# Side-chain replacements in an antibody Fv designed against ribosomal protein uL23

A site that mixes hydrophobic side chains, exposed backbone and charges of both signs asks a binder to cover nonpolar surface while still satisfying the polar groups it buries. Large ribosomal subunit protein uL23 from *Syntrophus aciditrophicus* presents such a site to an antibody Fv. All structures and binding outcomes here are computed predictions, with no measurements behind them.

Target sequence: MTELHQIVKRMLVTEKSTLEKDEKNKYYFEVDRRANKIEIRKAVERLLKVTVDDVHVINIKGKKKRTGRIIGKRRDWKKAVVTLAQGNTIDIYHGV

Starting Fv: VH: EVQLVESGGGVVQPGGSLRLSCAASGFTLSNSAMHWVRQAPGKGLEWVSVIGISGNDKYYADSVKGRFSISRDDSKNSLYLQMNSLRTEDTALYYCAKGLTLVVFGFLITNMVIDVWGQGTTVTVSS VL: QSVLTQPPSASGTPGQRVTISCSGSSSDIDRRRVNWYQQLPGTAPKLLIYSNDDRPSGVPDRFSGSKSGTSASLAISGLQSEDEADYYCAAVMANNHLVFGGGTKLTVL

Folding the sequences together gives this model.
């Protein structure tokens, strides 16, 4: 069984991502560092039942972090920019 | 129970206009993309149009683009299709259809999957 | 405009397994999610399978979908007389149009 939820970790919501969602149907996700574009496309499509037009990946360097007397570096992570086919949307569910 | 009831079909001459209506019950229209799909007598299914949940995302088949206009009124839980410049090839049974809406990880997902269909309303375009 | 091709007819006897194919006019169907609809005589269509192989609640598990390479398939196992219907595949193609296949008339002998 492919563990699709381990590839797509969470959706990122910022001012930039909100604008690009509304104007370009682009969605930002934190994804597994080891995942490639093909794996990310399959995970998004299977998990969220949407059709994906394009995936772009960006490797993000971790920021320095202090934990008590230890200075460490936050883990590097991967961001995916996922463009959905028209007619496919992802919105925050506000419950009814 | 989710139900869609179409109305407004009839007989019209080429070049004429009709407005189809679809009343939804058993669900809130505002959370669903809505479609029109038609089926000419003895023929297969042909997608006509979709309108997204915001009402701003409207898409049309090439065969009807520029002549048909889809709209929704969420306060009346209703979907509409304004059909202008009708042609004989527009003769068909017109279905109102509800797009599948999923909730996954707290997200509302819409896509181009149709999960509920109405019974249809007949449009006949002839001289 | 893109075309989804289905055989115009299929047949089987009760208890048999029948497969209905769906192929695109291009190799792009491999990248598209395929849905299947059942239309019983004189009735509106009903969603049978979505996203290649997902079965909505209320659809018997003898209906299954799959996709391999350039074609998608609907399989019906344990064929029953009430399965006699028209079956349509559908997919969203590159121009964001929902496209239906031409339909397959299934006859249960």
């Amino acid at each position: 069984m492919t563990e699709l939820h381990q590839i797509v970790k969470r959706m990122l919501v910022t001012e930039k991502s909100t604008l690009e969602k509304d104007e370009k149907n682009k969605y930002y996700f934190e994804v597994d560092r080891r995942a490639n574009k093909i794996e990310i496309r399959k995970a998004v499509e299977r998990l969220l039942k949407v059709t994906v037009d394009d995936v772009h990946v960006i490797n993000i360097k971790g920021k320095k972090k202090r934990t008590g007397r230890i200075i460490g570096k936050r883990r590097d992570w991967k961001k995916a920019v996922v463009t959905l086919a028209q007619g496919n949307t992802i919105d925050i569910y506000h419950g009814v | 129970e989710v139900q869609l009831v179409e109305s407004g079909g009839g007989v019209v001459q080429p070049g004429g206009s009709l407005r189809l209506s679809c009343a939804a019950s058993g669900f809130t229209l505002s959370n669903s993309a809505m479609h029109w799909v038609r089926q000419a007598p003895g023929k297969g299914l042909e997608w006509v149009s979709v309108i997204g949940i915001s009402g701003n995302d409207k898409y049309y088949a090439d065969s009807v683009k520029g002549r048909f206009s889809i709209s929704r009124d969420d306060s009346k839980n209703s979907l509409y299709l304004q059909m202008n410049s009708l042609r004989t090839e527009d003769t068909a049974l017109y279905y109102c259809a509800k797009g599948l809406t999923l909730v996954v990880f707290g997200f509302l997902i819409t896509n181009m999957v149709i999960d509920v269909w109405g019974q249809g309303t007949t449009v006949t375009v002839s001289s | 405009q893109s075309v989804l091709t289905q055989p115009p007819s299929a047949s089987g006897t009760p208890g048999q397994r029948v497969t209905i194919s769906c192929s695109g006019s291009s190799s792009d169907i491999d990248r598209r999610r395929v849905n299947w609809y059942q239309q019983l005589p004189g009735t509106a269509p009903k969603l049978l399978i979505y996203s290649n192989d997902d079965r909505p609640s209320g659809v018997p598990d003898r209906f299954s979908g799959s996709k391999s390479g350039t074609s998608a398939s609907l399989a019906i196992s344990g064929l029953q007389s009430e399965d006699e219907a028209d079956y349509y595949c559908a997919a969203v193609m590159a121009n964001n149009h929902l496209v239906f296949g031409g339909g397959t008339k299934l006859t249960v002998l």

Numbering is sequential along each chain and follows no antibody scheme. Each trial modifies the best design so far, called the parent.

## The helical face and the loop around target Q86

Trial 1 combines heavy-chain F to Y at position 105 with light-chain R to Y at position 33. The phenylalanine rests on target L47, and the arginine lies against target E45, near R46. Scored against the target, the variant shows a predicted gain in affinity and becomes the parent. Heavy-chain Y105 keeps the L47 contact, while light-chain Y33 hydrogen-bonds to the target E45 backbone and touches E45, K49 and V50. Added packing and relief of repulsion from R46 may explain the gain, although neither replacement is tested alone.

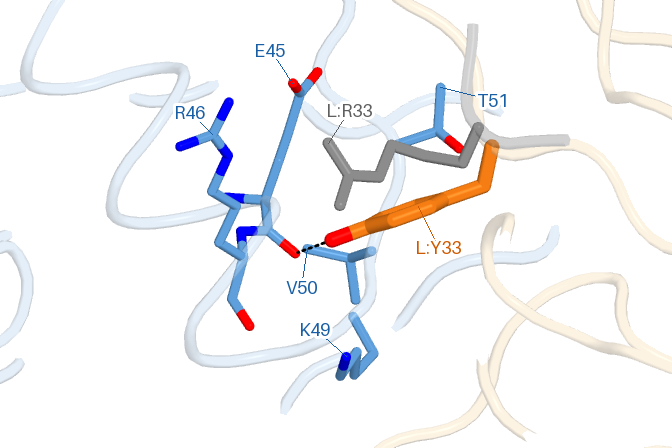
Light-chain R to Y at position 33, with the old side chain gray, the new one orange, and target E45, R46, K49, V50 and T51 blue. Here and below, any dashes link polar atoms that lie close in one sampled model; some don't hold up in repeat predictions, and the text doesn't count them.

Trial 2 replaces heavy-chain Y with M at position 59, a CDR-H2 residue lying against target Q86. This is expected to improve binding and is carried forward. Methionine retains the contact, and heavy-chain D57 gains a hydrogen bond to Q86, perhaps because the slimmer, flexible side chain lets the glutamine settle.

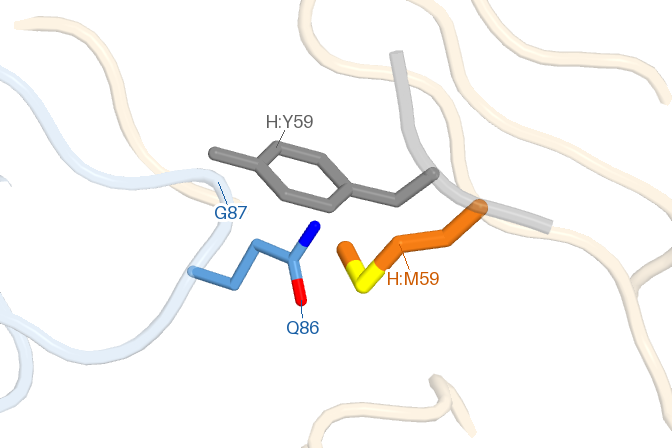
Heavy-chain Y to M at position 59, beside target Q86 and G87.

## The hydrophobic patch and the flanking heavy-chain loops

Trial 3 pairs heavy-chain F to V at position 107 with light-chain D to I at position 54. The CDR-H3 phenylalanine contacts target M11, L48, I90 and I92, and the aspartate forms a salt bridge with target K49. Given both replacements, the model expects greatly diminished binding, and the parent stays. No bound arrangement can be placed reliably, so lost packing and a lost charge pair are only possible causes.

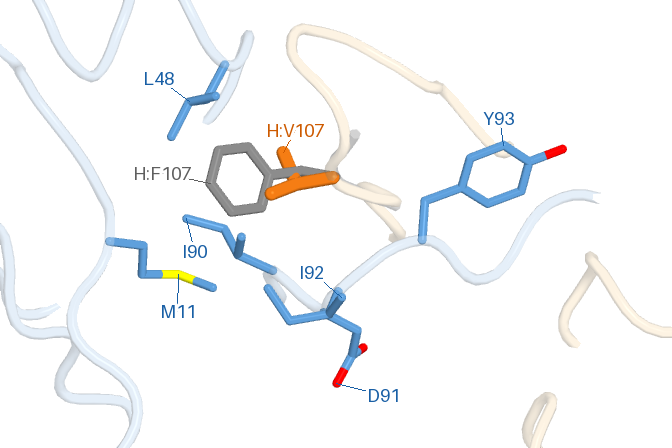
Heavy-chain F to V at position 107, with target M11, L48 and I90 through Y93.

Trial 4 introduces heavy-chain G to K at position 52, where the glycine has no persistent target contact. The predicted effect on affinity is strongly detrimental, and glycine is retained. Lysine reaches target Q86 and G87, and heavy-chain T110 gains a hydrogen bond to the target T89 backbone. However, heavy-chain D57 loses its bond to Q86, and light-chain R32 its salt bridge with target D53. The long, charged side chain probably crowds the Q86 loop.

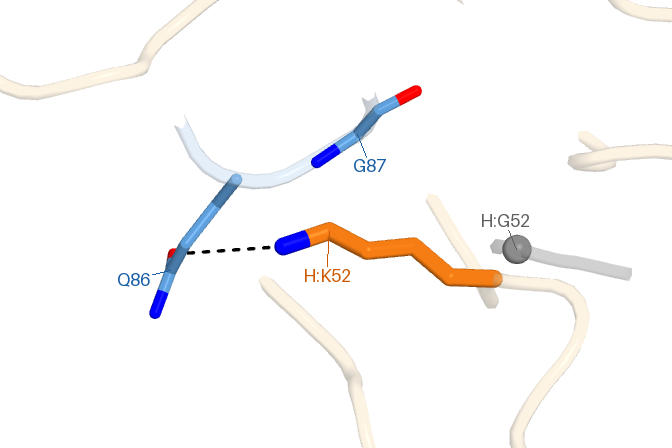
Heavy-chain G to K at position 52, near target Q86 and G87.

Trial 5 makes heavy-chain N to L at position 31, a CDR-H1 site without lasting target contact. Carrying it, the Fv forms a modelled interaction that roughly matches the parent's, and the replacement is not kept. Leucine also makes no stable contact. The salt bridge from light-chain R32 to target D53 disappears, suggesting that it contributes little.

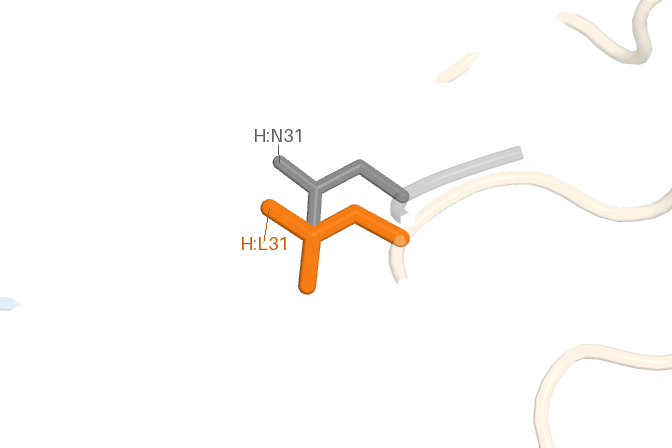
Heavy-chain N to L at position 31, with no target residue close enough to draw.

## The polar surface facing the light chain

Trial 6 combines light-chain D to S at position 30 and R to E at position 32. Only the arginine engages the target, at T51 and D53. On this prediction, the pair would make binding little different, so the parent stands. S30 stays out of contact, E32 merely grazes T51, and light-chain Y33 loses its packing against target K49. Tolerance of the charge reversal again suggests a dispensable salt bridge.

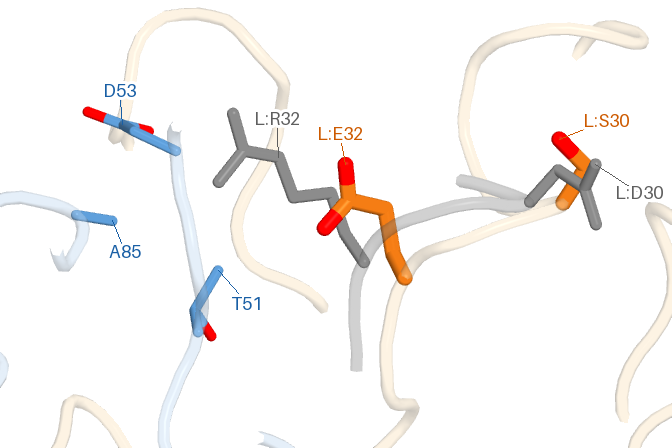
Light-chain R to E at position 32 and D to S at position 30, with target T51, D53 and A85.

Trial 7 joins heavy-chain L to Y at position 102 with light-chain D to E at position 54. Both original residues meet target K49, by packing and by charge respectively. The variant shows a computed loss in affinity and is set aside. Tyrosine trades the K49 packing for a hydrogen bond to the target L48 backbone, while glutamate preserves the salt bridge. Heavy-chain D57 and light-chain N96 lose target Q86, and light-chain R32 loses target D53. Either larger side chain may shift how the Fv sits.

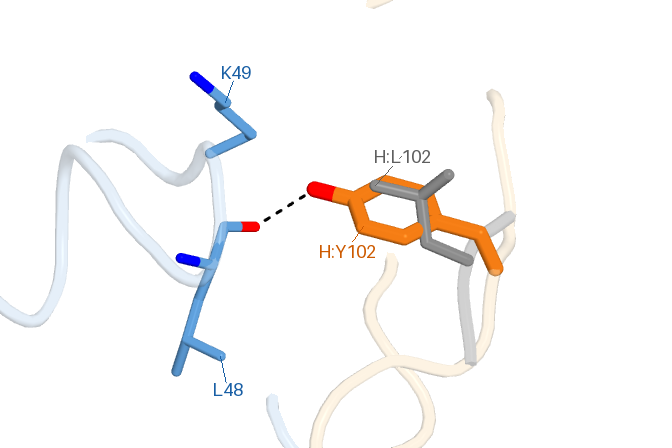
Heavy-chain L to Y at position 102, beside target L48 and K49.

Trial 8 makes light-chain N to I at position 96, where CDR-L3 touches target Q86. This is expected to leave binding about as it is, and asparagine stays. Isoleucine holds no contact, and the hydrogen bond from heavy-chain D57 to Q86 lapses, so that bond alone is unlikely to explain trial 2.

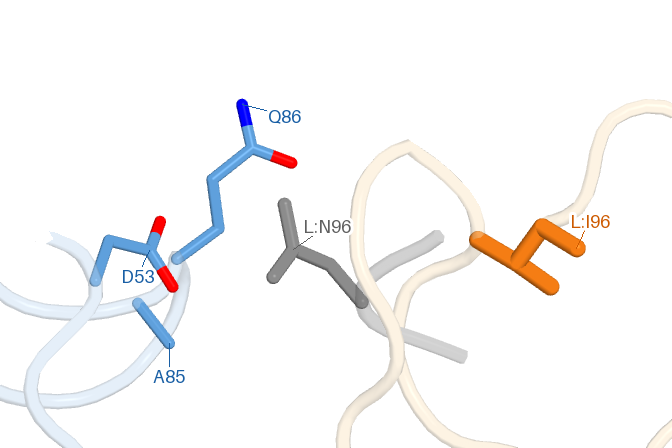
Light-chain N to I at position 96, with target D53, A85 and Q86.

Trial 9 introduces light-chain Y to H at position 33, whose ring contacts target E45 and K49 and hydrogen-bonds to the E45 backbone. Given histidine, the model expects essentially unaltered binding, and tyrosine remains. Histidine lies against E45 and bonds to the target V50 backbone, so either polar ring appears to serve.

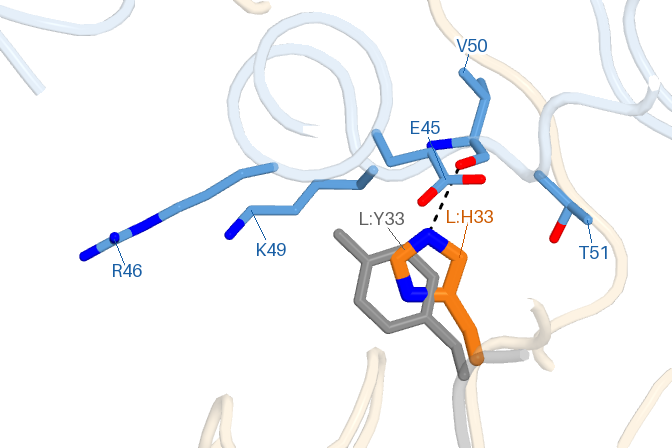
Light-chain Y to H at position 33, with target E45, R46, K49, V50 and T51.

## CDR-H3 and the neighbouring light-chain loops

Trial 10 makes heavy-chain F to V at position 107 alone, at the contact with target M11, L48, I90 and I92. The computed effect on affinity is detrimental, and the parent is kept. Valine touches only target I90 and D91. Heavy-chain Y105 gains target L48, but heavy-chain I109 loses I90 and light-chain R32 loses its salt bridge. In this parent, the rearrangement apparently fails to make up for the missing ring.

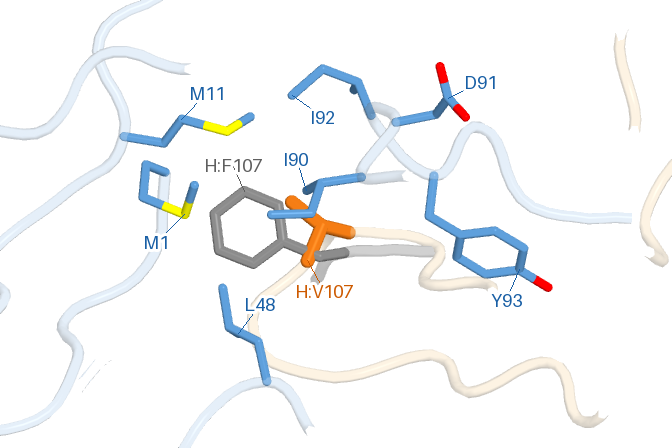
Heavy-chain F to V at position 107, with target M1, M11, L48 and I90 through Y93.

Trial 11 combines light-chain N to D at position 52 and V to T at position 92, neither in regular contact with the target. Carrying both, the Fv forms a predicted interaction stronger than the parent's, and both are carried forward. The new residues also lack stable target contacts, so the contacts do not explain the gain.

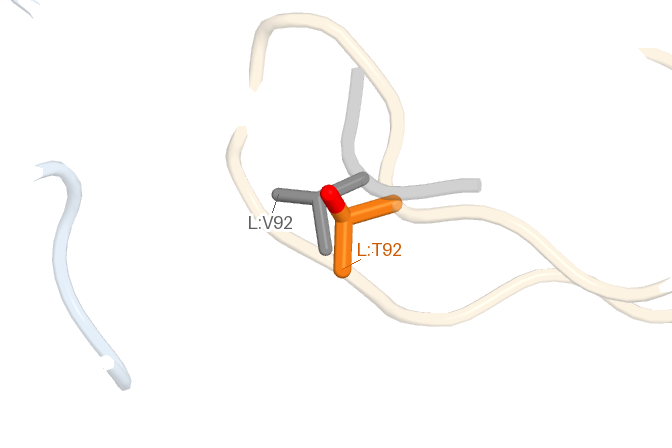
Light-chain V to T at position 92, with no target residue close enough to draw.

Trial 12 pairs heavy-chain Y to A at position 105 with G to V at position 106. The tyrosine covers target L47, and the glycine backbone hydrogen-bonds to that of target Y93. On this prediction, the pair would make binding far weaker, and it is rejected. The complex cannot be modelled with confidence. Alanine may forfeit packing and valine may distort a turn that needs glycine, but their effects cannot be separated.

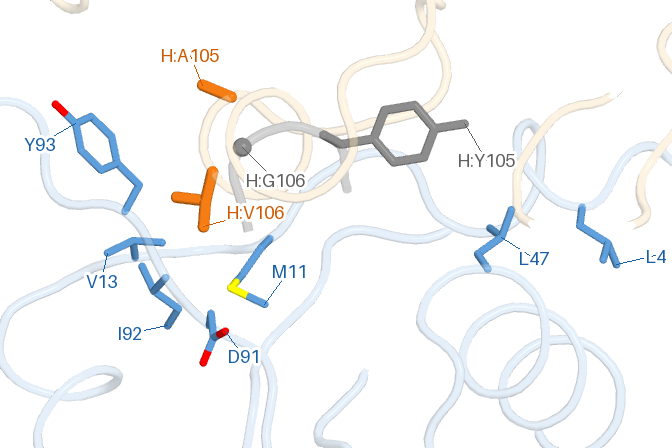
Heavy-chain Y to A at position 105 and G to V at position 106, with target residues including M11, L47 and Y93.

## The rim and the hydrophobic patch

Trial 13 makes light-chain M to L at position 93, a CDR-L3 residue with no sustained target contact. The variant shows no appreciable change in predicted affinity and is not adopted. Leucine likewise stays off the target, consistent with a conservative exchange outside the interface.

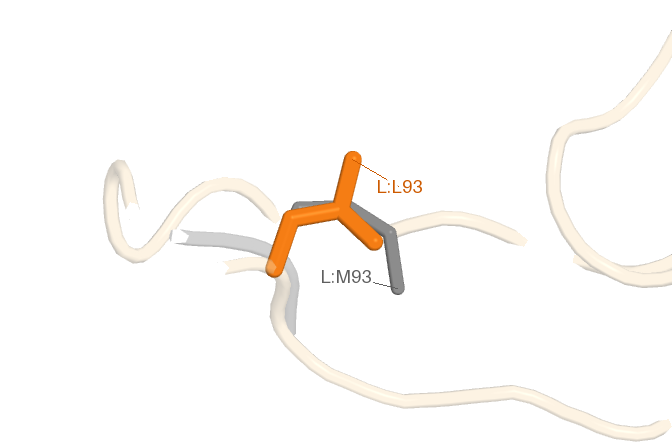
Light-chain M to L at position 93, with no target residue within drawing range.

Trial 14 repeats heavy-chain N to L at position 31, where the asparagine now brushes target V96. The replacement is expected to leave binding much the same, and the parent stands. Leucine makes no lasting contact, so that light touch probably matters little.

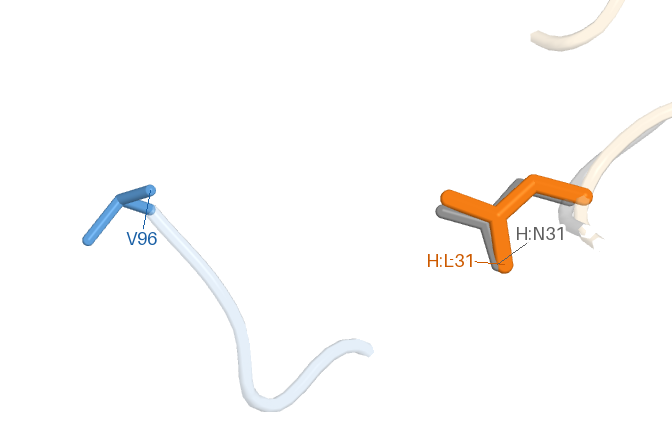
Heavy-chain N to L at position 31, near target V96.

Trial 15 introduces light-chain N to S at position 96, which lies against target Q86. Given serine, the model expects binding that is about unaltered, and asparagine is kept. Serine retains the contact and adds a hydrogen bond to the Q86 backbone. With isoleucine also tolerated, this position seems to contribute little.

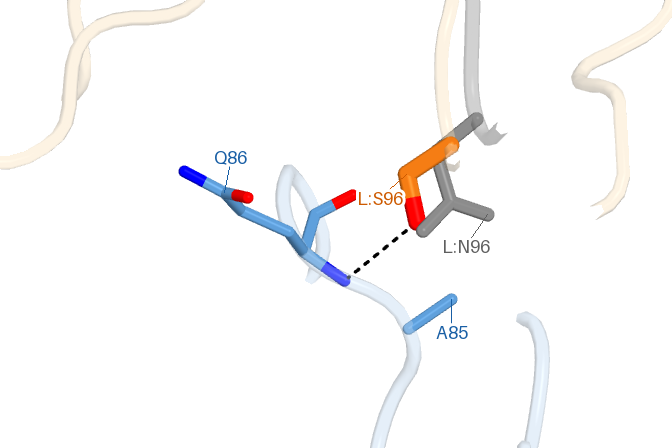
Light-chain N to S at position 96, beside target A85 and Q86.

Trial 16 applies heavy-chain F to V at position 107 to the current parent, in which the ring touches target M11, I90 and I92. No clear effect on affinity is expected, and phenylalanine stays. As in trial 10, valine meets target I90 and D91, heavy-chain Y105 gains target L48, and heavy-chain I109 loses I90. The ring no longer reaches L48 in this parent and may have less to lose, but the contacts do not settle why the outcomes differ.

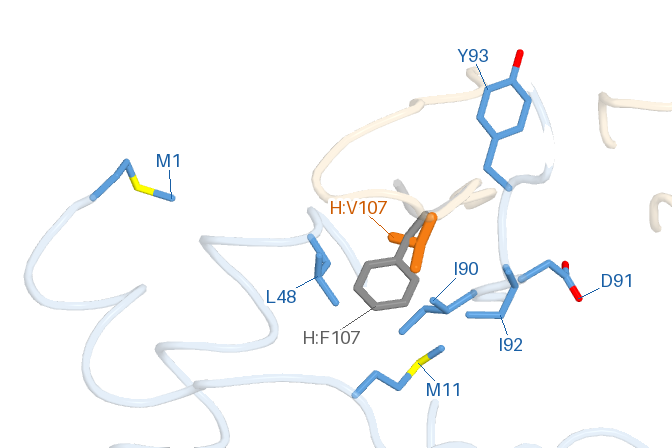
Heavy-chain F to V at position 107, among target M1, M11, L48 and I90 through Y93.

## The whole interface

The best design comes from trial 11 and is predicted to bind far better than the start, with a confidently modelled interface. It carries heavy-chain M59 and Y105 and light-chain Y33, D52 and T92.

Final Fv: VH: EVQLVESGGGVVQPGGSLRLSCAASGFTLSNSAMHWVRQAPGKGLEWVSVIGISGNDKMYADSVKGRFSISRDDSKNSLYLQMNSLRTEDTALYYCAKGLTLVVYGFLITNMVIDVWGQGTTVTVSS VL: QSVLTQPPSASGTPGQRVTISCSGSSSDIDRRYVNWYQQLPGTAPKLLIYSDDDRPSGVPDRFSGSKSGTSASLAISGLQSEDEADYYCAATMANNHLVFGGGTKLTVL

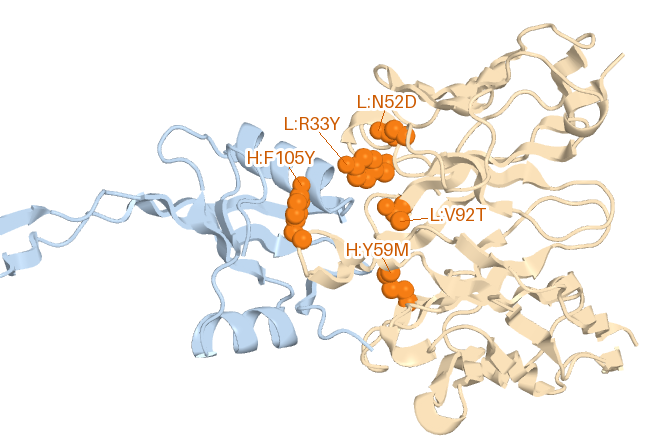
The final complex, with the target pale blue, the binder pale orange and side chains that differ from the start as orange spheres.

The predictions favor an interface carried by heavy-chain positions 102 to 112. Nonpolar and aromatic side chains there cover target M11, L47, L48, I90, I92 and Y93, while heavy-chain G106, L108 and T110 pair with the target backbone. An aromatic residue at heavy-chain 105 followed by glycine is worth preserving, and phenylalanine is the safer choice at 107, although its advantage depends on the parent.

Around this loop, the predictions favor methionine at heavy-chain 59, a hydrogen-bonding ring at light-chain 33, and heavy-chain L102 with light-chain D54 beside target K49. Light-chain D52 and T92 help when introduced together, for unclear reasons, whereas heavy-chain 31 and light-chain 30, 32, 93 and 96 tolerate the replacements tried. The predictions disfavor a long, charged residue at heavy-chain 52, enlarging heavy-chain 102 and light-chain 54 together, and removing the charge at light-chain 54 while shrinking heavy-chain 107.